Interviewer: The target is a DinB-like domain-containing protein from Chloroflexota.

Target sequence: MSVSEGACFAHILERLSHDVLFQLEDVPEADLNRHLELPETNTLFALATHLVGAAEYWVLVLVGQRQIARDRAAEFQAHGDFAVLKERYEGWLQAMHEVLDTLPDARLQEPVSGPTTYRYAPADRPLIARDALLHAVEHSALHLGHIQLTRQLLGLPVRG

Starting minibinder: MSEEQFLYFLMALIIYFFMARFFRIGRSGKPPTPEEREEIAEIIKMINEIDDMMDDDGDDERR

A model of the two together, with the target as the first chain:
């Protein structure tokens, strides 16, 4: 039996999500919500919230066709403790597996209705489910690195 | 590959290179120097610009 492409995406998305939790589990709540005195920076809590909010949209909404309301701007203002993040991420991973573990490979080439302002959209073909999944992986990895850099600015070492 | 896709690819490579550099700095256990902090801040500005181009929530309620 061959491995589905959906299972491959699920594997890397799960690894990236666990890597985020690993980066944050040792951080006191005050540091999770600490604002740096640098322009255009975000708290660790907000970055983790934004990361999973985008993953939920691109995977669960666009590919999984679920009805989830997303407020991107509110993600950058979120605050809370690690337990809130962990619960959110565990729910995301369970839903992600429900979508991806049963996704037929043929669905990957089917169109999805991406946001109208998506600047990376292909110019001469429709956006397809594989694009949305690749985007979710790329975006999660970008913000994992963003979190690791933000840890350094806060005086916390890179873990792992 | 379109010109826009090529530019985005180049931006991703630049970000990857700088992240790899700062992974090595973080492993040293030393806090970043003032110069390194400035470099990290510039990388974060590029990440924010990429995020604005990459991710939209699709929930703008059609203006």
């Amino acid at each position: 039996m061959s491995v589905s492409e959906g299972a491959c995406f699920a594997h890397i998305l799960e690894r990236l999500s666990h890597d985020v939790l690993f980066q944050l589990e040792d951080v006191p709540e005050a540091d999770l919500n600490r604002h740096l005195e640098l322009p255009e920076t975000n708290t660790l809590f907000a970055l983790a919230t934004h990361l999973v909010g985008a993953a939920e949209y691109w995977v669960l909404v666009l590919v999984g066709q679920r009805q989830i309301a997303r407020d991107r701007a509110a993600e950058f203002q979120a605050h809370g403790d690690f337990a809130v993040l962990k619960e959110r991420y565990e729910g995301w991973l369970q839903a992600m597996h429900e979508v991806l573990d049963t996704l037929p490979d043929a669905r990957l080439q089917e169109p999805v209705s991406g946001p109208t302002t998506y600047r990376y959209a292909p110019a001469d073909r429709p956006l397809i489910a594989r694009d949305a999944l690749l985007h979710a992986v790329e975006h999660s990895a970008l913000h994992l690195g963003h979190i690791q850099l933000t840890r350094q600015l806060l005086g916390l070492p890179v873990r792992g | 590959m379109s010109e826009e896709q090529f530019l985005y690819f180049l931006m991703a490579l630049i970000i990857y290179f700088f992240m790899a550099r700062f992974f090595r700095i973080g492993r040293s256990g030393k806090p970043p120097t003032p110069e390194e902090r400035e470099e990290i801040a510039e990388i974060i500005k590029m990440i924010n610009e990429i995020d604005d181009m990459m991710d939209d929530d699709g929930d703008d309620e059609r203006r």

Designer: All structures and binding changes here are computed predictions, unconfirmed by measurement.

Interviewer: In the first round, is the binder's p.Pro32Leu variant predicted to bind less well than the starting design?

Designer: No, it is predicted to bind better, and it becomes the best design so far. Pro32, in a binder loop, rests against the target's Gln152. Leucine keeps that contact and also reaches target Leu153, so added hydrophobic contact is a plausible reason.

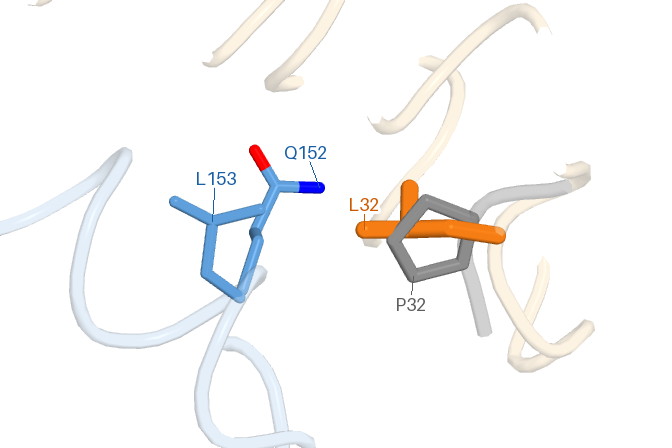
The p.Pro32Leu substitution beside target Gln152 and Leu153, with the old side chain gray, the new one orange and target residues blue. Dashes in these pictures mark polar contacts in a single prediction; the text counts only contacts that most of the models share.

Interviewer: Does p.Gln5Glu/p.Phe23Leu/p.Met54Ile improve predicted recognition of the target?

Designer: Yes, predicted recognition improves, and all three carry forward. In the binder's first helix, position 5 has no stable contact either way, and Leu23 only grazes target Val158, where phenylalanine rested. In the second helix, Ile54 keeps methionine's contact with target His135, adds a backbone hydrogen bond to it and reaches target Tyr120. Binder Tyr8 also gains a hydrogen bond to target Glu138. No single substitution can take the credit.

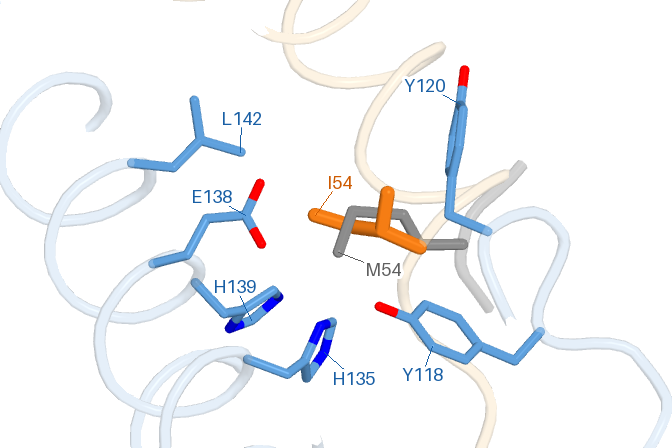
The p.Met54Ile substitution among target residues including Tyr120 and His135.

Interviewer: In what direction, if any, would p.Asp52Glu move predicted binding?

Designer: Predicted binding stays put, so Asp52 remains. Either acid in this second-helix position forms a salt bridge with target Arg72, suggesting that the pairing can accommodate a longer side chain.

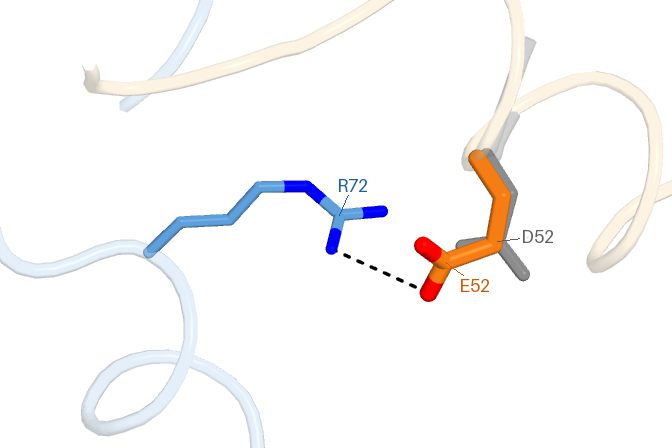
The p.Asp52Glu substitution beside target Arg72.

Interviewer: Is p.Met19Val/p.Ala41Leu/p.Asp56Asn tolerated without loss of modelled affinity?

Designer: Yes, modelled affinity even improves, and the set is kept. Binder Val19 lies against target Gly145 and Leu149, as methionine did. Leu41, in the second helix, finds a hydrophobic partner that alanine lacked, target Leu38. In the binder's tail, Asn56 hydrogen-bonds through its backbone to target Thr117, giving up aspartate's contacts with target Arg70 and Pro115. The leucine pairing may help, but it is not isolated.

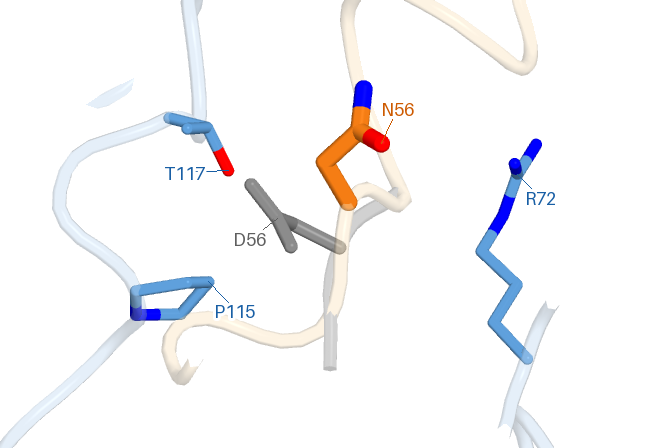
The p.Asp56Asn substitution near target Arg72, Pro115 and Thr117.

Interviewer: How would you describe the expected impact of p.Glu4Leu/p.Ile47Met/p.Ile54Leu on binding?

Designer: Most likely negative, by the prediction, so the set is dropped. Binder position 4 trades a salt bridge with target Arg119 for contact with target Tyr120. In the second helix, Met47 additionally reaches target Leu149, while Leu54 loses isoleucine's contact with target His139. The missing charge pair or the altered shape at 54 could be responsible.

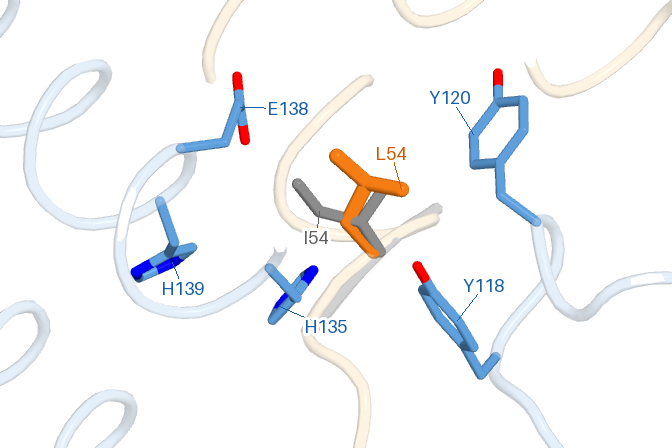
The p.Ile54Leu substitution near target Tyr118, Tyr120, His135 and His139.

Interviewer: Is the p.Leu23Pro/p.Arg37Lys/p.Asp51Glu variant predicted to bind less well than the best design so far?

Designer: Yes, far less well in the prediction, and it is discarded. Binder Pro23 loses contact with target Gln148 and may distort the first helix. In the second, Lys37 loses arginine's hydrogen bond to the backbone of target Leu153. Binder Glu51 retains aspartate's bonds to target His50, His139, His143 and Arg72, but its extra length may displace its neighbours: binder Asp52 loses its salt bridge, and binder Met53 its backbone hydrogen bond with target Arg119. Any of the three substitutions could contribute.

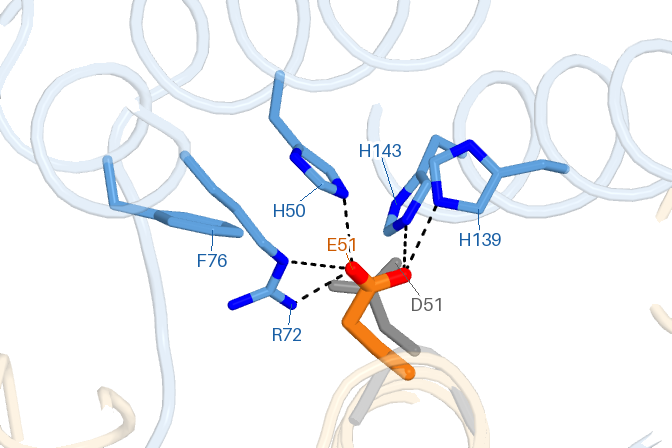
The p.Asp51Glu substitution among target His50, Arg72, His139 and His143.

Interviewer: Does p.Asp51Ser alone confer improved recognition in the model?

Designer: No, modelled recognition worsens, so binder Asp51 stays. Its carboxylate hydrogen-bonds to target His50, His139 and His143 and pairs with target Arg72. Serine, shorter and uncharged, keeps only the His143 bond. Binder Met53 and Asp55 lose hydrogen bonds too, suggesting that aspartate holds this whole stretch in place.

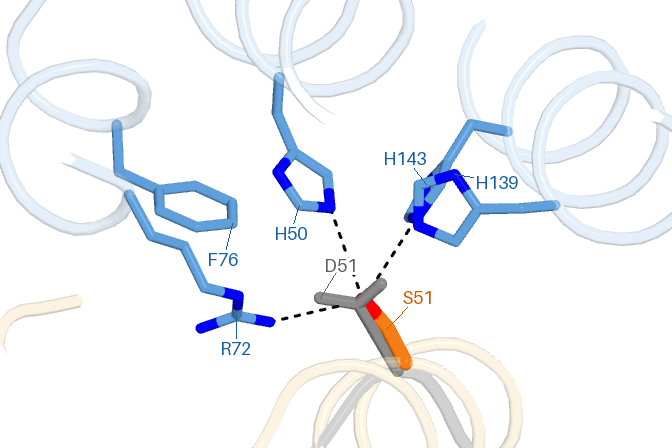
The p.Asp51Ser substitution among target His50, Arg72, His139 and His143.

Interviewer: Which way, if any, would p.Ala12Met move computed binding?

Designer: Computed binding moves upward, giving a new best design so far. Ala12, in the binder's first helix, has no lasting contact, whereas methionine reaches target Glu138 and Leu142. Its long, flexible, nonpolar side chain probably fills space that alanine leaves empty.

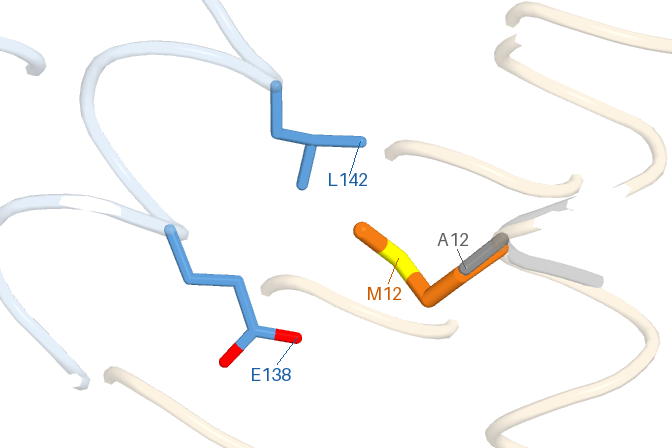
The p.Ala12Met substitution beside target Glu138 and Leu142.

Interviewer: With binder Met12 in place, is p.Asp51Ser tolerated without loss of predicted affinity?

Designer: No, predicted affinity is lost, and aspartate stays. Serine again holds only target His143, and binder Met53, Ile54 and Asp55 all give up hydrogen bonds. Extra packing from the first helix apparently does not make this polar network dispensable.

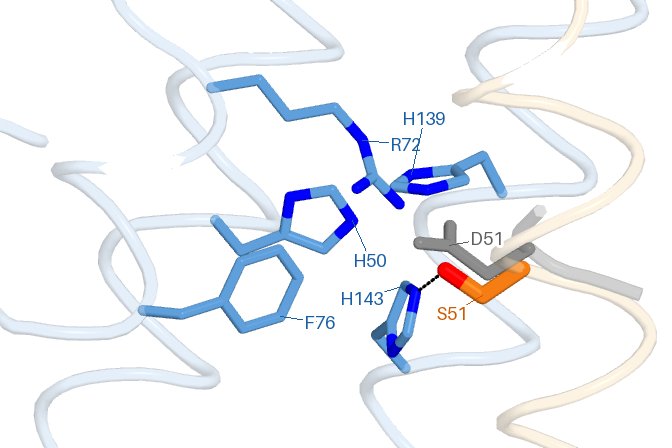
The p.Asp51Ser substitution near target His50, Arg72, Phe76, His139 and His143.

Interviewer: What impact on binding would you expect from p.Lys45Ala/p.Asp51Ser/p.Asp57Pro?

Designer: A negative one is expected, so none is kept. Binder Ala45 scarcely reaches target Glu40, and binder Pro57 exchanges a salt bridge with target Arg70 for contacts with target Pro115 and Thr117. Binder Ser51 now bonds to target His50 and His143, while binder Asp55 picks up target His50 and His139 but releases target Trp58. That rearrangement may not fully replace Asp51, though the other substitutions could also matter.

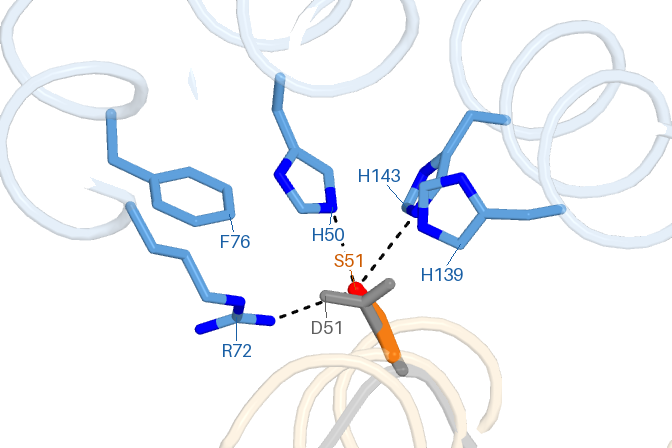
The p.Asp51Ser substitution with target His50, Arg72, His139 and His143.

Interviewer: Is p.Lys45Ala by itself predicted to bind less well than the best design so far?

Designer: No, it is predicted to bind about as well, and binder Lys45 remains. Alanine loses most of lysine's contact with target Glu40, so that contact seems to matter little. This points toward the other substitutions in the previous round.

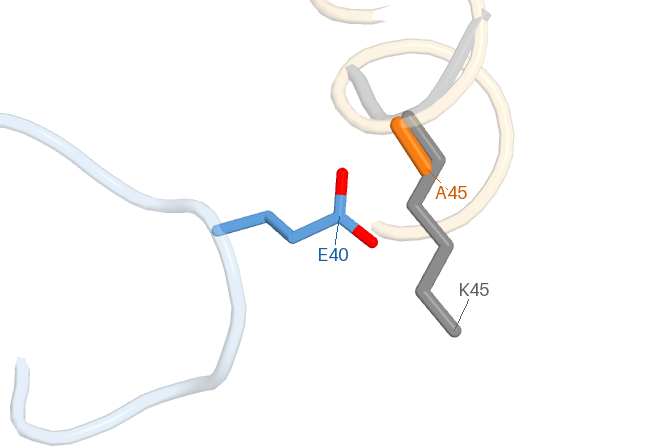
The p.Lys45Ala substitution beside target Glu40.

Interviewer: Does p.Leu23Tyr/p.Ile54Met/p.Asp60Glu confer better predicted recognition?

Designer: No; predicted recognition is essentially unaffected, and the set is not adopted. Binder Tyr23 leaves target Gln148 for Val158 and a hydrogen bond to the Gly160 backbone. Binder Met54 gains target Glu138 but loses target Tyr118 and the backbone bond to target His135. Tail position 60 has no stable contact either way. Gains and losses may cancel, or each may be small.

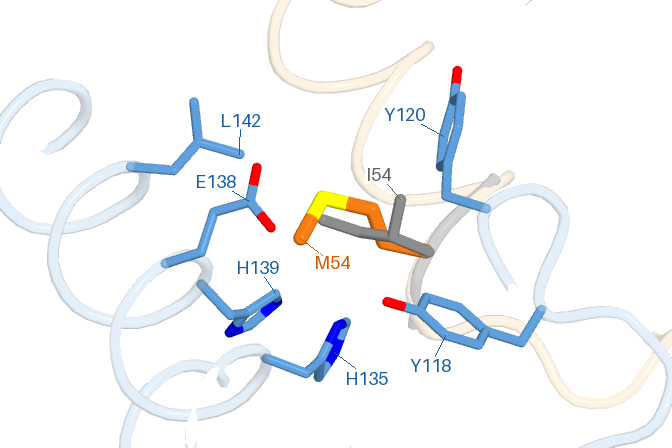
The p.Ile54Met substitution near target Tyr118, Tyr120, His135 and Glu138.

Interviewer: In what direction, if any, would p.Tyr8Ile/p.Arg37Lys/p.Asp51Tyr move modelled binding?

Designer: Modelled binding moves sharply downward, and the set is rejected. Binder Ile8 cannot make tyrosine's hydrogen bond to target Glu138, and binder Lys37 touches target Leu153 without bonding to its backbone. Binder Tyr51 bonds to target Glu138, abandoning the histidine hydrogen bonds and the Arg72 salt bridge. A bulky neutral ring seems ill suited there, but both steep declines also include p.Arg37Lys, so position 51 cannot take sole blame.

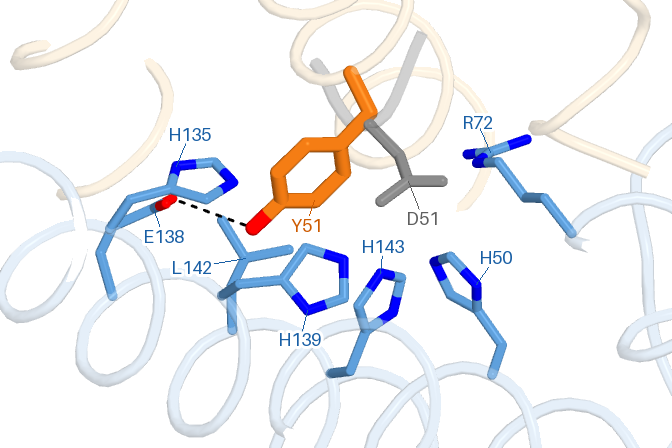
The p.Asp51Tyr substitution among target His50, Arg72, Glu138, His139 and His143.

Interviewer: Is p.Arg62Lys tolerated without loss of computed affinity?

Designer: Yes, with computed affinity about unchanged, and binder Arg62 stays. Neither side chain makes a lasting target contact from this end of the tail.

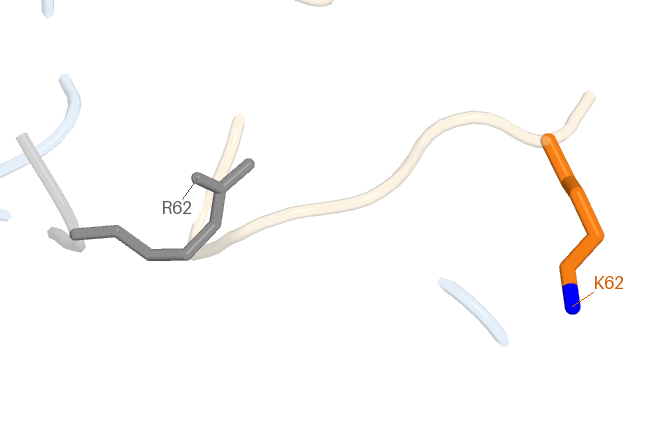
The p.Arg62Lys substitution, with the old binder laid onto the new pose and no target residue close enough to draw.

Interviewer: How would you describe the predicted impact of p.Phe22Gln on binding?

Designer: Most likely negligible, by the prediction, so Phe22 remains in the binder's first helix. Glutamine preserves both the contact with target Leu149 and the backbone hydrogen bond to target Gln152, suggesting that the ring is not essential. Elsewhere, some hydrophobic contacts appear and some polar ones vanish, including binder Glu4's salt bridge.

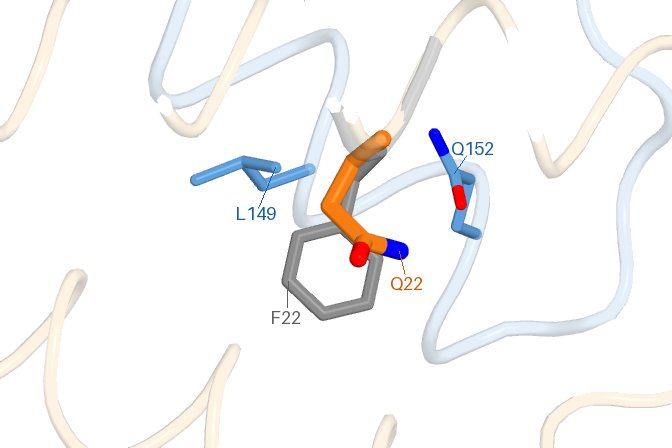
The p.Phe22Gln substitution beside target Leu149 and Gln152.

Interviewer: Is the p.Leu41Phe/p.Ile47Met/p.Asn48Met variant expected to bind less well than the best design so far?

Designer: No, it is expected to bind about as well, and it is not carried forward. Binder Phe41 adds target Thr41, and binder Met47 adds target Leu149. Binder Met48 trades a hydrogen bond to the target's Glu40 backbone for contact with its Phe76 and His146. Meanwhile, binder Met12 and Val19 lose some contact, so extra bulk on the second helix may cost packing on the first.

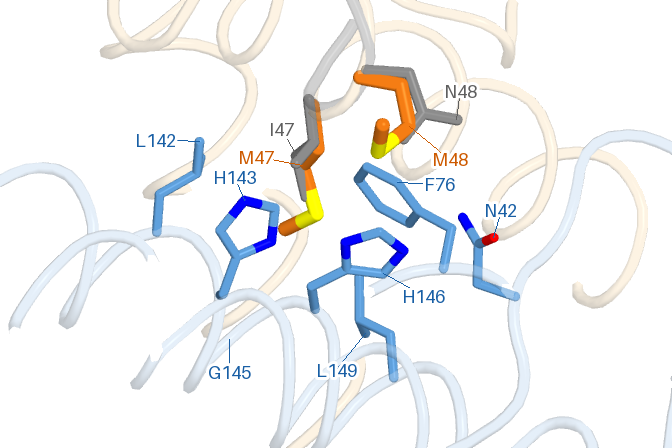
The p.Ile47Met/p.Asn48Met substitutions near target Phe76, Leu142, His146 and Leu149.

Interviewer: Which design is best overall?

Designer: The one carrying p.Gln5Glu/p.Ala12Met/p.Met19Val/p.Phe23Leu/p.Pro32Leu/p.Ala41Leu/p.Met54Ile/p.Asp56Asn. It is predicted to bind far better than the start, with a confidently modelled interface.

Its sequence: MSEEEFLYFLMMLIIYFFVARFLRIGRSGKPLTPEEREEILEIIKMINEIDDMIDNDGDDERR

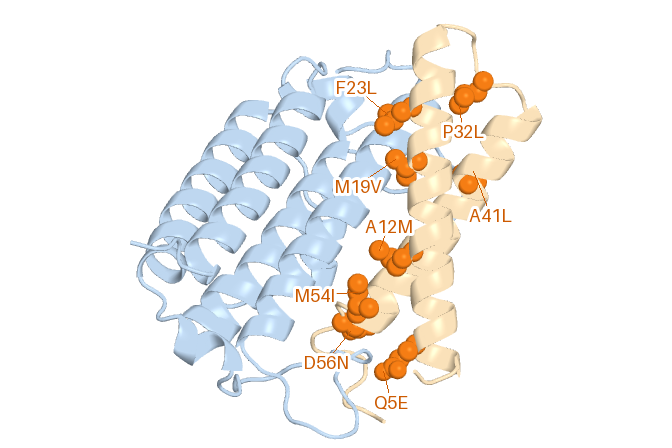
The whole final complex, with the target pale blue, the binder pale orange and side chains that differ from the start as orange spheres.

Interviewer: What does this target want from a binder?

Designer: The predictions favor a compact acidic anchor supported by hydrophobic packing. The anchor is binder Asp51, facing target His50, His139, His143 and Arg72, with binder acids 52, 55 and 57 pairing with target Arg70 or Arg72. Nearby, binder Ile54 fits against target tyrosines and histidines, and binder Tyr8 hydrogen-bonds to target Glu138.

Along the target helix from Leu142 to Leu153, the favored design places nonpolar side chains at binder positions 15, 19, 40, 43, 44 and 47, with binder Arg37 bonding to the backbone. The clearest predicted gains come from extending hydrophobic reach, with methionine at binder position 12 and leucine at 32; Leu41 and Ile54 appear beneficial only as parts of groups. Binder positions 22, 45, 52 and 62 tolerate the substitutions tried, and added contacts alone guarantee nothing.

The predictions argue most consistently against replacing Asp51. Less certainly, they also discourage lysine at binder position 37, proline within the first helix and removing Tyr8's hydrogen bond.